# Reading the interface between a nanobody and a PilT domain protein

The target is a PilT domain-containing protein from Gammaproteobacteria, possibly a single domain of it: MELLDDPTSEIYFSLASLWEIAIKSSLGKPDFDIDVEALEQGLIQVGCRMLAIELPHILKQAQYPFIHRDPFDRLLMAQAEVENVFFMTADTMILKYQKPYIIDVRSYKN

The starting binder is a 122-residue nanobody (VHH): QVQLVESGGGSVQAGGSLRLSCAASGSISSFFVVGWYRQAPGKQRELVAAIISDGSTNYADFVKGRFTISRDNAKNTVYLQMNSLKPEDTAVYYCKAARGGPGPFVLISGYWGQGTQVTVSS

Co-folded model of the target and the binder:
């Protein structure tokens, strides 16, 4: 199912993900940059919604056991829990949290 | 436009059972994931169980073993069978369905139903 064909299903991109991309871009090769502002604008134009980082997200992620070390992934997990959305991932360390809203992305097309 | 209608709520004594239904006006098989959430008064809404398009299921720890989520594509309905009910299961139960794909996007939402009240008395 394509992103733009389903107006009943909202796809979010998180500021946590954009933040992570901005960090990686600043550490990458000078000739290969990701323009995070242009990326954000493009995602909005194809119908995605931006999910801001709020204090409840920060407080929630601090409650999780330290199974996964990536703070951006833990914050995404917290955002999914607080905002009642589903978190799609293939990351086996995130899947180990066994939260009902964490969906193995490999289940989508099986 | 898709509508989701929950039914099957009501009052039951502790230890009893209820089966909730979430009927879709469109094809329920077209949704990637369907979930049951609950919200007790003054509490944050929380996911209880989810069923994914491949038939796999996820459950919250607090209801695992007592609740079963299932899908009947012929009746266009997702069910939540709730057994061994406890007073702390008292809440409004909501169905949510999403069609969004996995792509590069990791967070997806969808349509909410209107909710159905479940009351478990001691």
């Amino acid at each position: 199912m394509e992103l733009l064909d389903d107006p009943t299903s909202e796809i979010y991109f998180s500021l946590a993900s954009l933040w992570e991309i901005a960090i990686k871009s600043s550490l990458g090769k000078p000739d290969f940059d990701i323009d995070v502002e242009a990326l954000e604008q493009g995602l909005i134009q194809v119908g995605c919604r931006m999910l801001a980082i709020e204090l409840p997200h920060i407080l929630k992620q601090a409650q999780y056991p330290f199974i996964h070390r990536d703070p951006f992934d833990r914050l995404l997990m917290a955002q999914a829990e607080v905002e009642n959305v589903f978190f799609m991932t293939a990351d086996t360390m995130i899947l180990k949290y066994q939260k009902p809203y964490i969906i193995d992305v490999r289940s989508y097309k099986n | 436009q898709v509508q989701l209608v929950e039914s099957g709520g009501g009052s039951v004594q502790a230890g009893g059972s209820l089966r909730l239904s979430c009927a879709a006006s469109g094809s329920i098989s077209s949704f990637f994931v369907v979930g049951w959430y609950r919200q007790a008064p003054g509490k944050q809404r929380e996911l209880v169980a989810a069923i994914i398009s491949d038939g796999s299921t996820n459950y919250a720890d607090f209801v695992k073993g007592r609740f079963t989520i299932s899908r009947d594509n012929a009746k266009n309905t997702v069910y939540l069978q709730m057994n061994s009910l406890k007073p702390e299961d008292t809440a409004v139960y909501y169905c949510k369905a999403a069609r969004g794909g996995p792509g590069p996007f990791v967070l997806i939402s969808g349509y909410w139903g209107q909710g159905t009240q479940v009351t478990v008395s001691s």

The nanobody's CDR3 loop makes backbone hydrogen bonds with two target strands, one at Glu10 and Tyr12, the other at Phe86 and Met88. CDR1, CDR2 and part of the framework cover a neighbouring surface that includes the target's Pro100, Ile103 and Tyr108. Numbering is sequential along each chain and follows no antibody scheme.

All structures and outcomes here are computed, so treat them as informed guesses that no experiment has checked. Each candidate makes one or two swaps in the nanobody and is compared with the reference, the best design up to that point.

## The CDR2 edge and the end of CDR3

The first candidate changes Asn58 to Tyr. This CDR2 asparagine rests on target Pro100 and hydrogen-bonds to the backbone of both that proline and target Ile102. Predicted affinity falls. Tyrosine packs against the target's Pro100 and Ile103 and bonds to its Asp104 backbone, but the original bonds disappear, as does binder Asp54's hold on target Ser107. A compact amide probably fits this edge better than a ring.

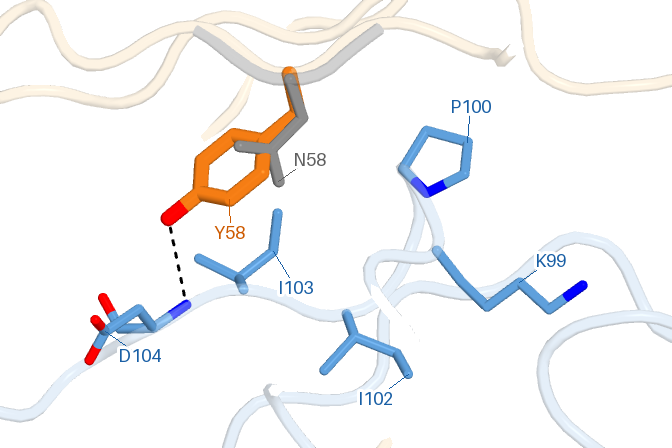
Asn58 to Tyr near target Pro100, Ile102 and Asp104, with the old side chain gray, the new one orange and target residues blue. The close-ups each come from a single predicted structure, whose polar contacts are dashed; the text counts only contacts that most of the models share.

Next, Asn58 to Asp comes with Tyr111 to Arg, replacing the same amide and a CDR3 tyrosine that has no stable target contact. The modelled interface deteriorates sharply. Aspartate stays on target Pro100 without the hydrogen bonds, and arginine only grazes target Pro7. A carboxylate cannot donate to backbone carbonyls, which may matter, though either swap could be responsible.

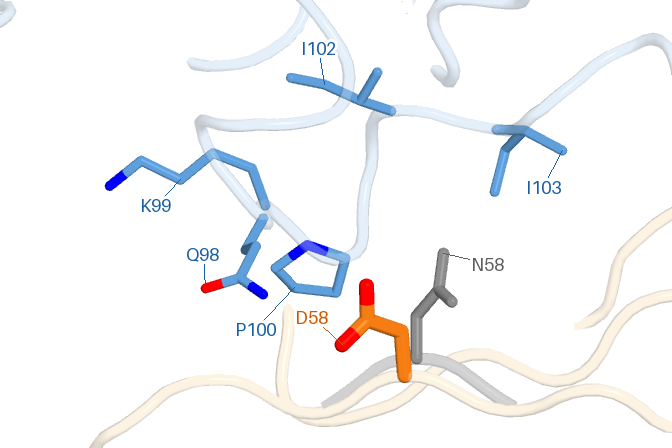
Asn58 to Asp beside target Pro100, Ile102 and Ile103.

Tyr111 to Gln changes that unengaged tyrosine alone. Predicted affinity holds steady, and glutamine finds no lasting partner either. The ring seems dispensable here, but with nothing gained, the starting design remains the reference.

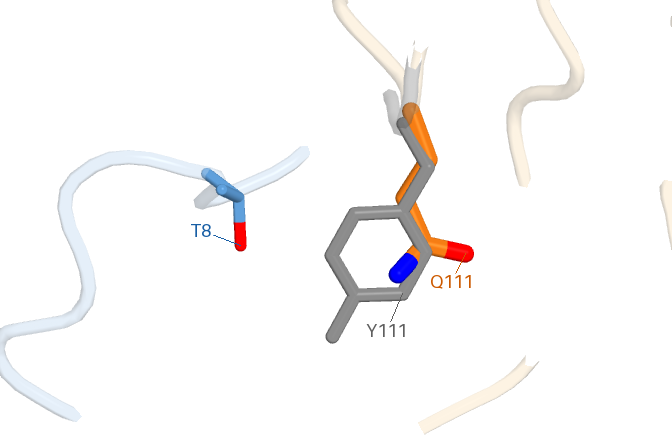
Tyr111 to Gln near target Thr8.

## The strand pairing and the CDR1 patch

Another candidate pairs Ser56 to Asn with Leu107 to Trp. The serine brushes target Ser107, while the leucine packs on target Val85 and Phe87 and bonds through its backbone to target Tyr12. The result is inferior by the score. Asparagine remains peripheral, but tryptophan reaches into a pocket lined by the target's Tyr12, Phe13, Ser14, Leu51, Leu76, Gln79 and Ala80. The double ring may be too bulky despite those contacts, although the asparagine cannot be ruled out.

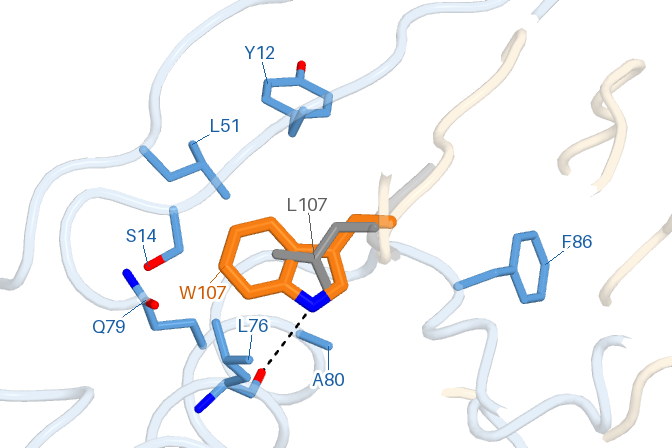
Leu107 to Trp among target Tyr12, Leu51, Leu76, Gln79 and Ala80.

Leu107 to Phe replaces the same leucine, now alongside Phe32 to Tyr, where the CDR1 ring lies on target Met88, Ile103 and Tyr108. Predicted affinity rises, and this becomes the reference. Tyrosine keeps the old packing. Phenylalanine holds on to target Val85 and Phe87 and adds packing on the target's Tyr12, Ser14, Leu51, Leu76, Gln79 and Ala80. A single ring plausibly fills this largely nonpolar pocket without crowding it, though this pair alone cannot assign the credit.

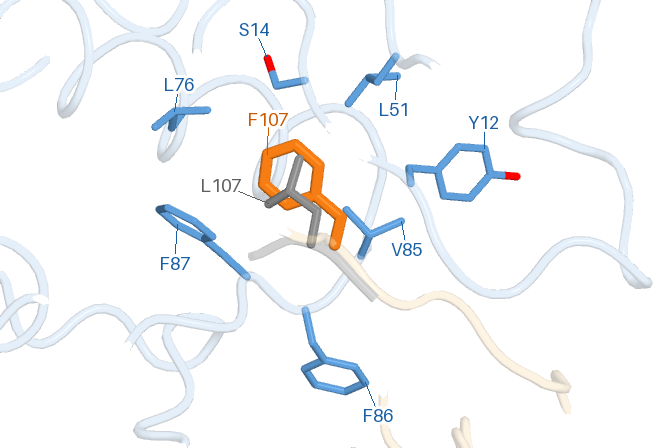
Leu107 to Phe among target Tyr12, Leu51, Leu76, Val85 and Phe87.

Tyr32 to Leu then removes the ring from the patch formed by target Met88, Ile103 and Tyr108. The modelled interface is about as good as before. Leucine reaches the same residues, suggesting that nonpolar coverage matters more here than aromaticity. The reference keeps tyrosine.

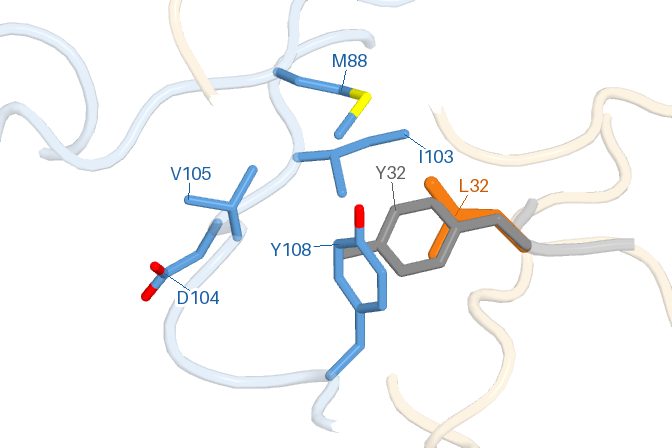
Tyr32 to Leu against target Met88, Ile103 and Tyr108.

## Around CDR3 and back to CDR2

Arg99 to Lys and Gly101 to Lys arrive together. The arginine has no consistent partner, and the glycine lightly touches target Ile11 and Tyr108. Predicted affinity is essentially unchanged, so neither is kept. Lys99 makes a backbone hydrogen bond to target Ser9, and Lys101 lies on target Tyr108. These contacts may be too exposed to add much.

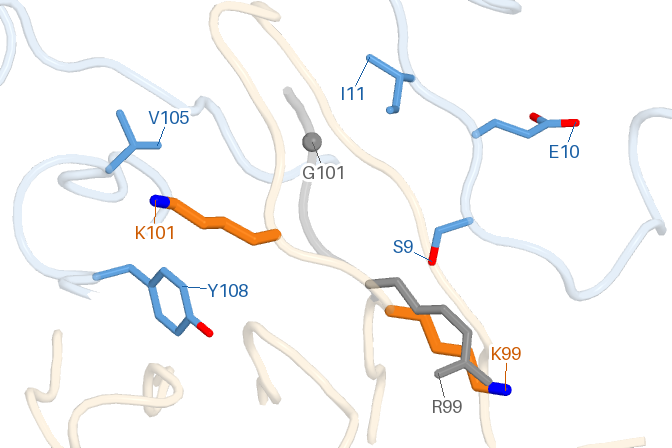
Arg99 to Lys and Gly101 to Lys near target Ser9, Ile11 and Tyr108.

Asn58 to Trp is combined with Gly100 to Trp. The asparagine still bonds to the target backbone at Pro100 and Ile102, while the glycine makes no regular contact. This pair is expected to reduce affinity greatly. The nanobody cannot be placed reliably, leaving no contacts to interpret. Bulk at the CDR2 edge or lost flexibility in CDR3 could each contribute.

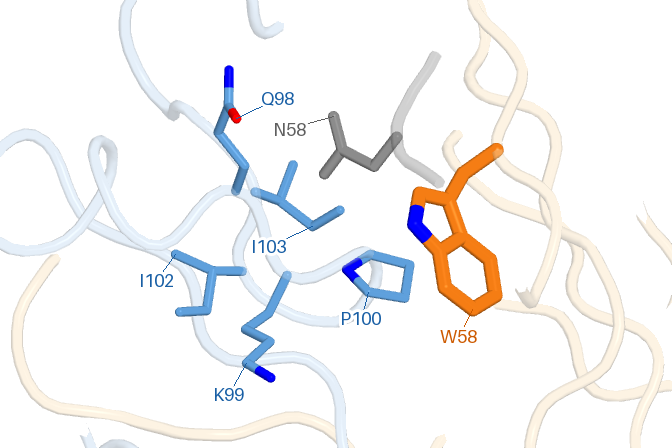
Asn58 to Trp near target Lys99, Pro100 and Ile102.

Gly110 to Leu adds a side chain just past CDR3's paired stretch, where glycine skims target Pro7. Predicted affinity falls steeply, again without a trustworthy binding pose. The loop may need glycine's small size or its unusual backbone freedom.

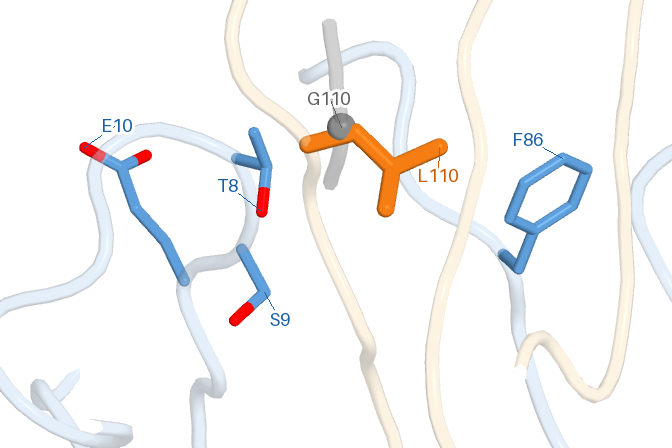
Gly110 to Leu near target Thr8, Ser9 and Glu10.

In CDR2, Ile52 to Val shortens a side chain that leans on target Ile103. The two designs are level by the score. Valine preserves the contact, so the extra carbon appears unnecessary, and the reference stays as it is.

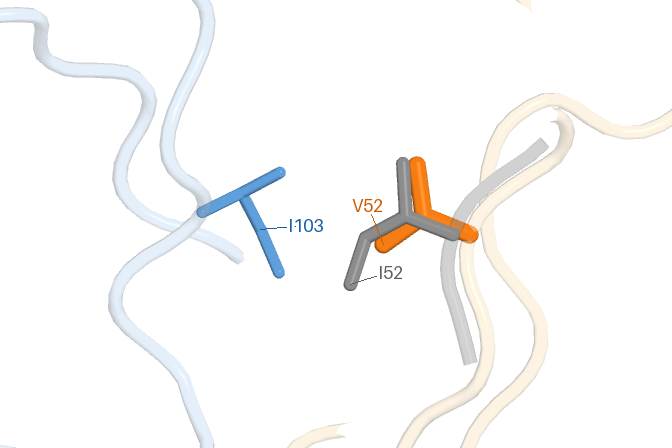
Ile52 to Val beside target Ile103.

Gly103 to Leu alters a CDR3 residue in faint contact with target Met88. The modelled interface improves, and leucine is carried forward. It only brushes target Met88 and Val105, while binder Lys96 gains packing on target Phe86. These contacts hardly explain the gain, which might come from a steadier loop.

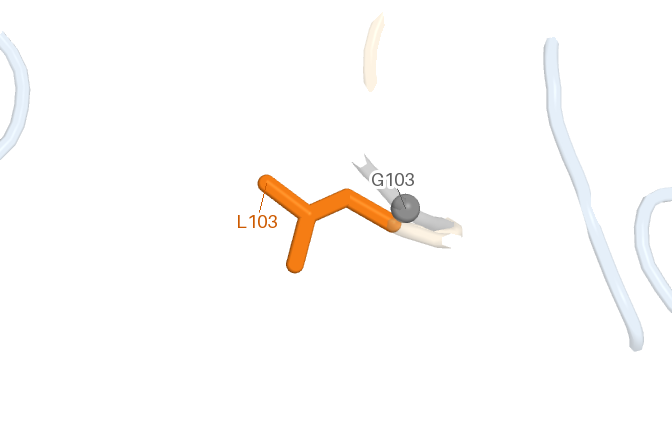
Gly103 to Leu, with no target residue close enough to be drawn.

Gly110 to Leu returns on this updated reference, where the glycine makes a backbone hydrogen bond to target Ser9. Once more the candidate is far inferior by the score. Leucine packs on target Thr8 and Ser9, but the bond is gone, and binder Pro104 and Phe105 lose touch with target Thr89 and Asp91, respectively. The side chain seems to disturb CDR3 well beyond its own position.

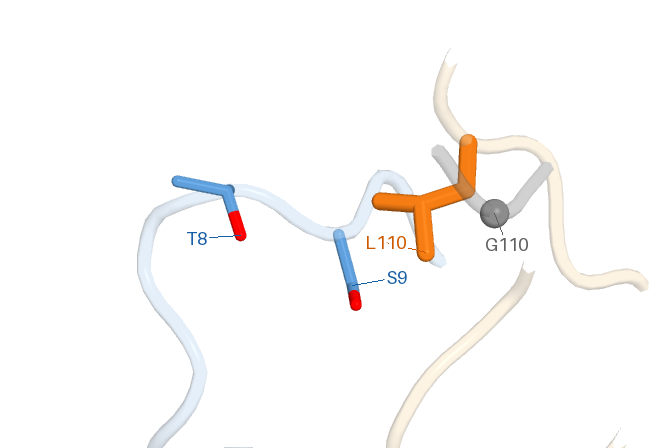
Gly110 to Leu against target Thr8 and Ser9.

## The pocket and the surface around target Phe86

Tyr32 to Leu is now paired with Phe107 to Gly. The tyrosine covers its nonpolar patch and bonds to the target backbone at Asp104 and Tyr108, while the phenylalanine fills the pocket. Predicted affinity falls a long way. Leucine retains only target Met88 and Tyr108, and glycine keeps just the backbone bond to target Tyr12. Since Leu32 is tolerated on an earlier reference, the emptied pocket is the likelier cause.

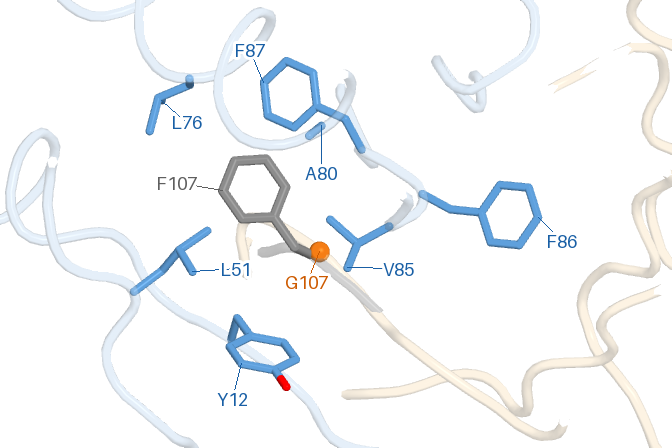
Phe107 to Gly among target Tyr12, Leu51, Leu76 and Phe87.

Ala50 to Glu puts a charge in CDR2, where alanine sits in light contact with target Phe86, Pro100 and Ile103. The modelled interface deteriorates badly. Glutamate packs on target Pro100, while binder Tyr32 comes away from target Met88 and Tyr108. A long, charged side chain is probably hard to accommodate in such nonpolar surroundings.

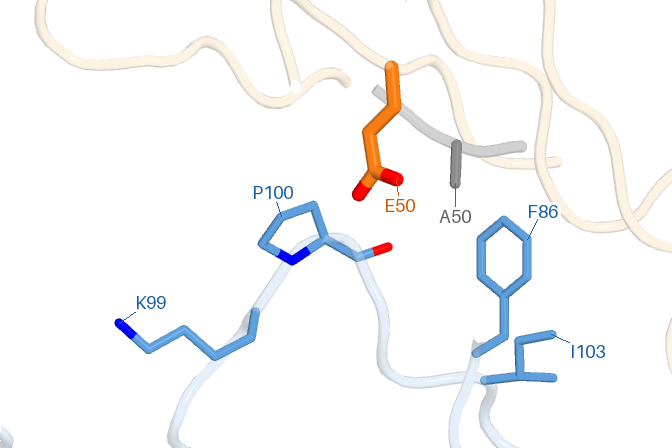
Ala50 to Glu near target Phe86, Pro100 and Ile103.

Gly101 to Ser changes a CDR3 residue that currently grazes target Val105 and Tyr108. The swap is expected to enhance affinity and joins the reference. Serine adds only faint contacts with target Ile11 and Met88. Elsewhere, binder Ala50 settles on target Pro100, and binder Asn58 on target Gln98 and Lys99. A subtle adjustment of the loop is possible, but the contacts offer no clear cause.

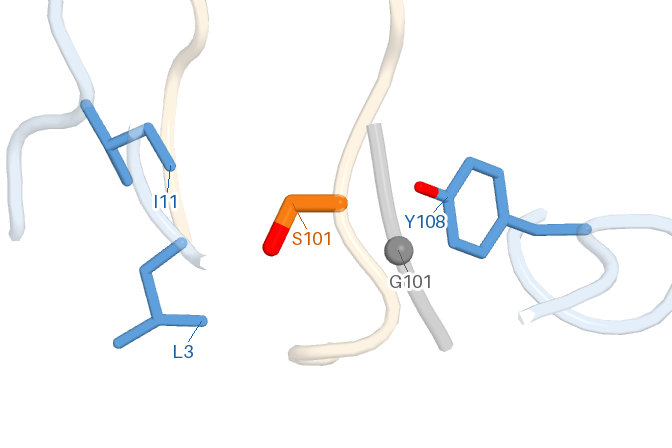
Gly101 to Ser near target Ile11 and Tyr108.

Ile108 to Val trims a residue that packs on target Ile11, Phe86 and Met88 and pairs with the backbone of that Phe86. Predicted affinity barely moves. Valine loses target Ile11 but keeps the rest, which apparently suffices. Isoleucine stays in the reference.

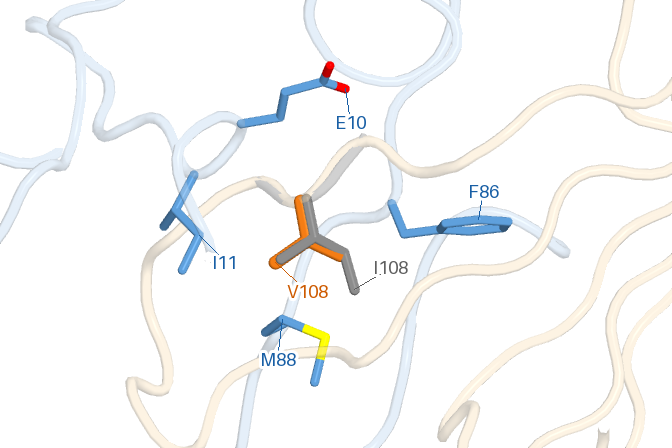
Ile108 to Val among target Ile11, Phe86 and Met88.

Gly100 to His accompanies Phe107 to Ile, replacing a glycine that brushes target Tyr108 and the ring in the pocket. The modelled interface deteriorates greatly. Histidine packs on target Val105 and Tyr108. Isoleucine keeps the backbone bond to target Tyr12 but packs only on target Val85. An underfilled pocket would fit the result with glycine there, though histidine may share the blame.

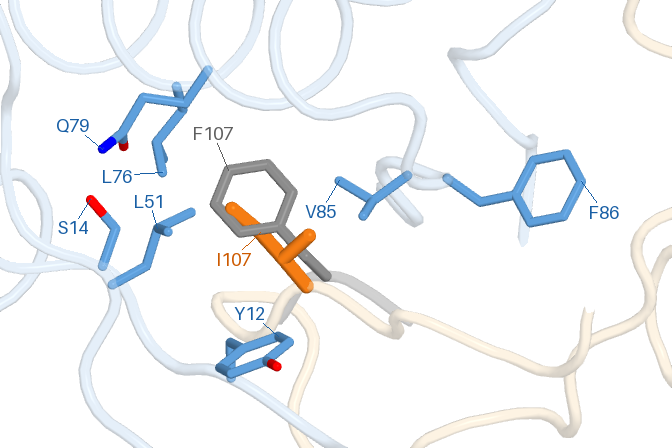
Phe107 to Ile near target Tyr12, Leu51, Leu76 and Val85.

## The target's Ser9 loop and Tyr108 patch

Gly110 to Tyr places a ring where glycine now lightly touches target Thr8 and Ser9. A large reduction in affinity is expected. Tyrosine packs on both, yet binder Val33 and Ala50 lose their packing on target Ile103 and Pro100, respectively. As with leucine, the extra bulk seems to shift how the nanobody sits.

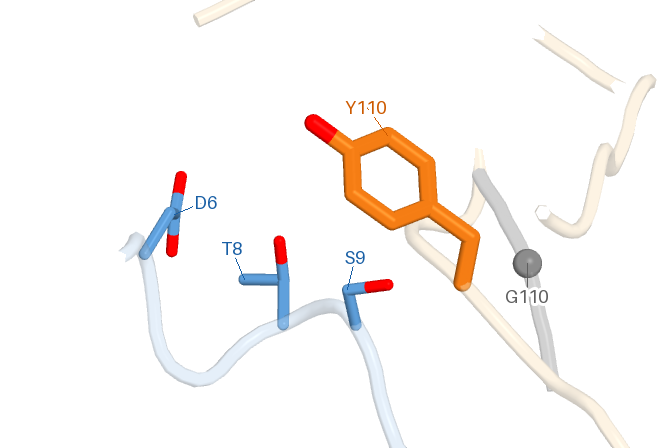
Gly110 to Tyr beside target Asp6, Thr8 and Ser9.

Tyr32 to Phe removes the hydroxyl from a residue that packs on target Met88, Ile103, Ser107 and Tyr108 and bonds to the target backbone at Asp104 and Tyr108. The candidate is comparable by the score, and tyrosine is retained. Phenylalanine keeps the packing without the hydrogen bonds. The hydroxyl therefore seems to add little, pointing to Phe107 as the main source of the earlier paired gain.

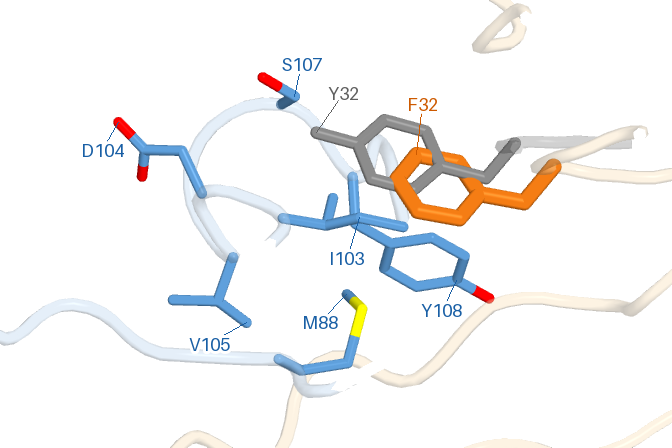
Tyr32 to Phe against target Met88, Ile103, Ser107 and Tyr108.

## What this target asks of a binder

The best design carries Phe32 to Tyr, Gly101 to Ser, Gly103 to Leu and Leu107 to Phe. It is far superior to the start by the score, and its interface is predicted with confidence.

Its sequence is: QVQLVESGGGSVQAGGSLRLSCAASGSISSFYVVGWYRQAPGKQRELVAAIISDGSTNYADFVKGRFTISRDNAKNTVYLQMNSLKPEDTAVYYCKAARGSPLPFVFISGYWGQGTQVTVSS

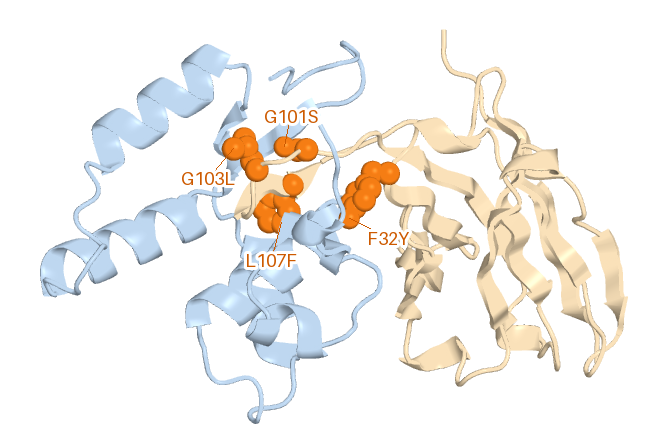
The final complex, with the target pale blue, the binder pale orange and side chains that differ from the start as orange spheres.

The predictions favor a CDR3 whose residues 105 to 109 pair with the target backbone at Glu10, Tyr12, Phe86 and Met88. Binder position 107 appears to want phenylalanine, reaching target Leu51, Leu76 and Ala80. Leucine covers less of that pocket, and candidates with glycine, isoleucine or tryptophan all fare worse, though each carries a second swap.

Around this anchor, the models favor nonpolar packing with some latitude: tyrosine, phenylalanine or leucine at binder position 32, and isoleucine or valine at 52 and 108. The binder's Ser101 and Leu103 each raise predicted affinity, for reasons their contacts leave unclear.

The predictions also favor keeping the binder's Asn58 beside target Pro100, a small, uncharged residue at binder position 50, and glycine at 110. The things to avoid are a large ring at 58, a carboxylate at 50 and possibly 58, and a bulky side chain at 110, even when it makes new contacts with the target.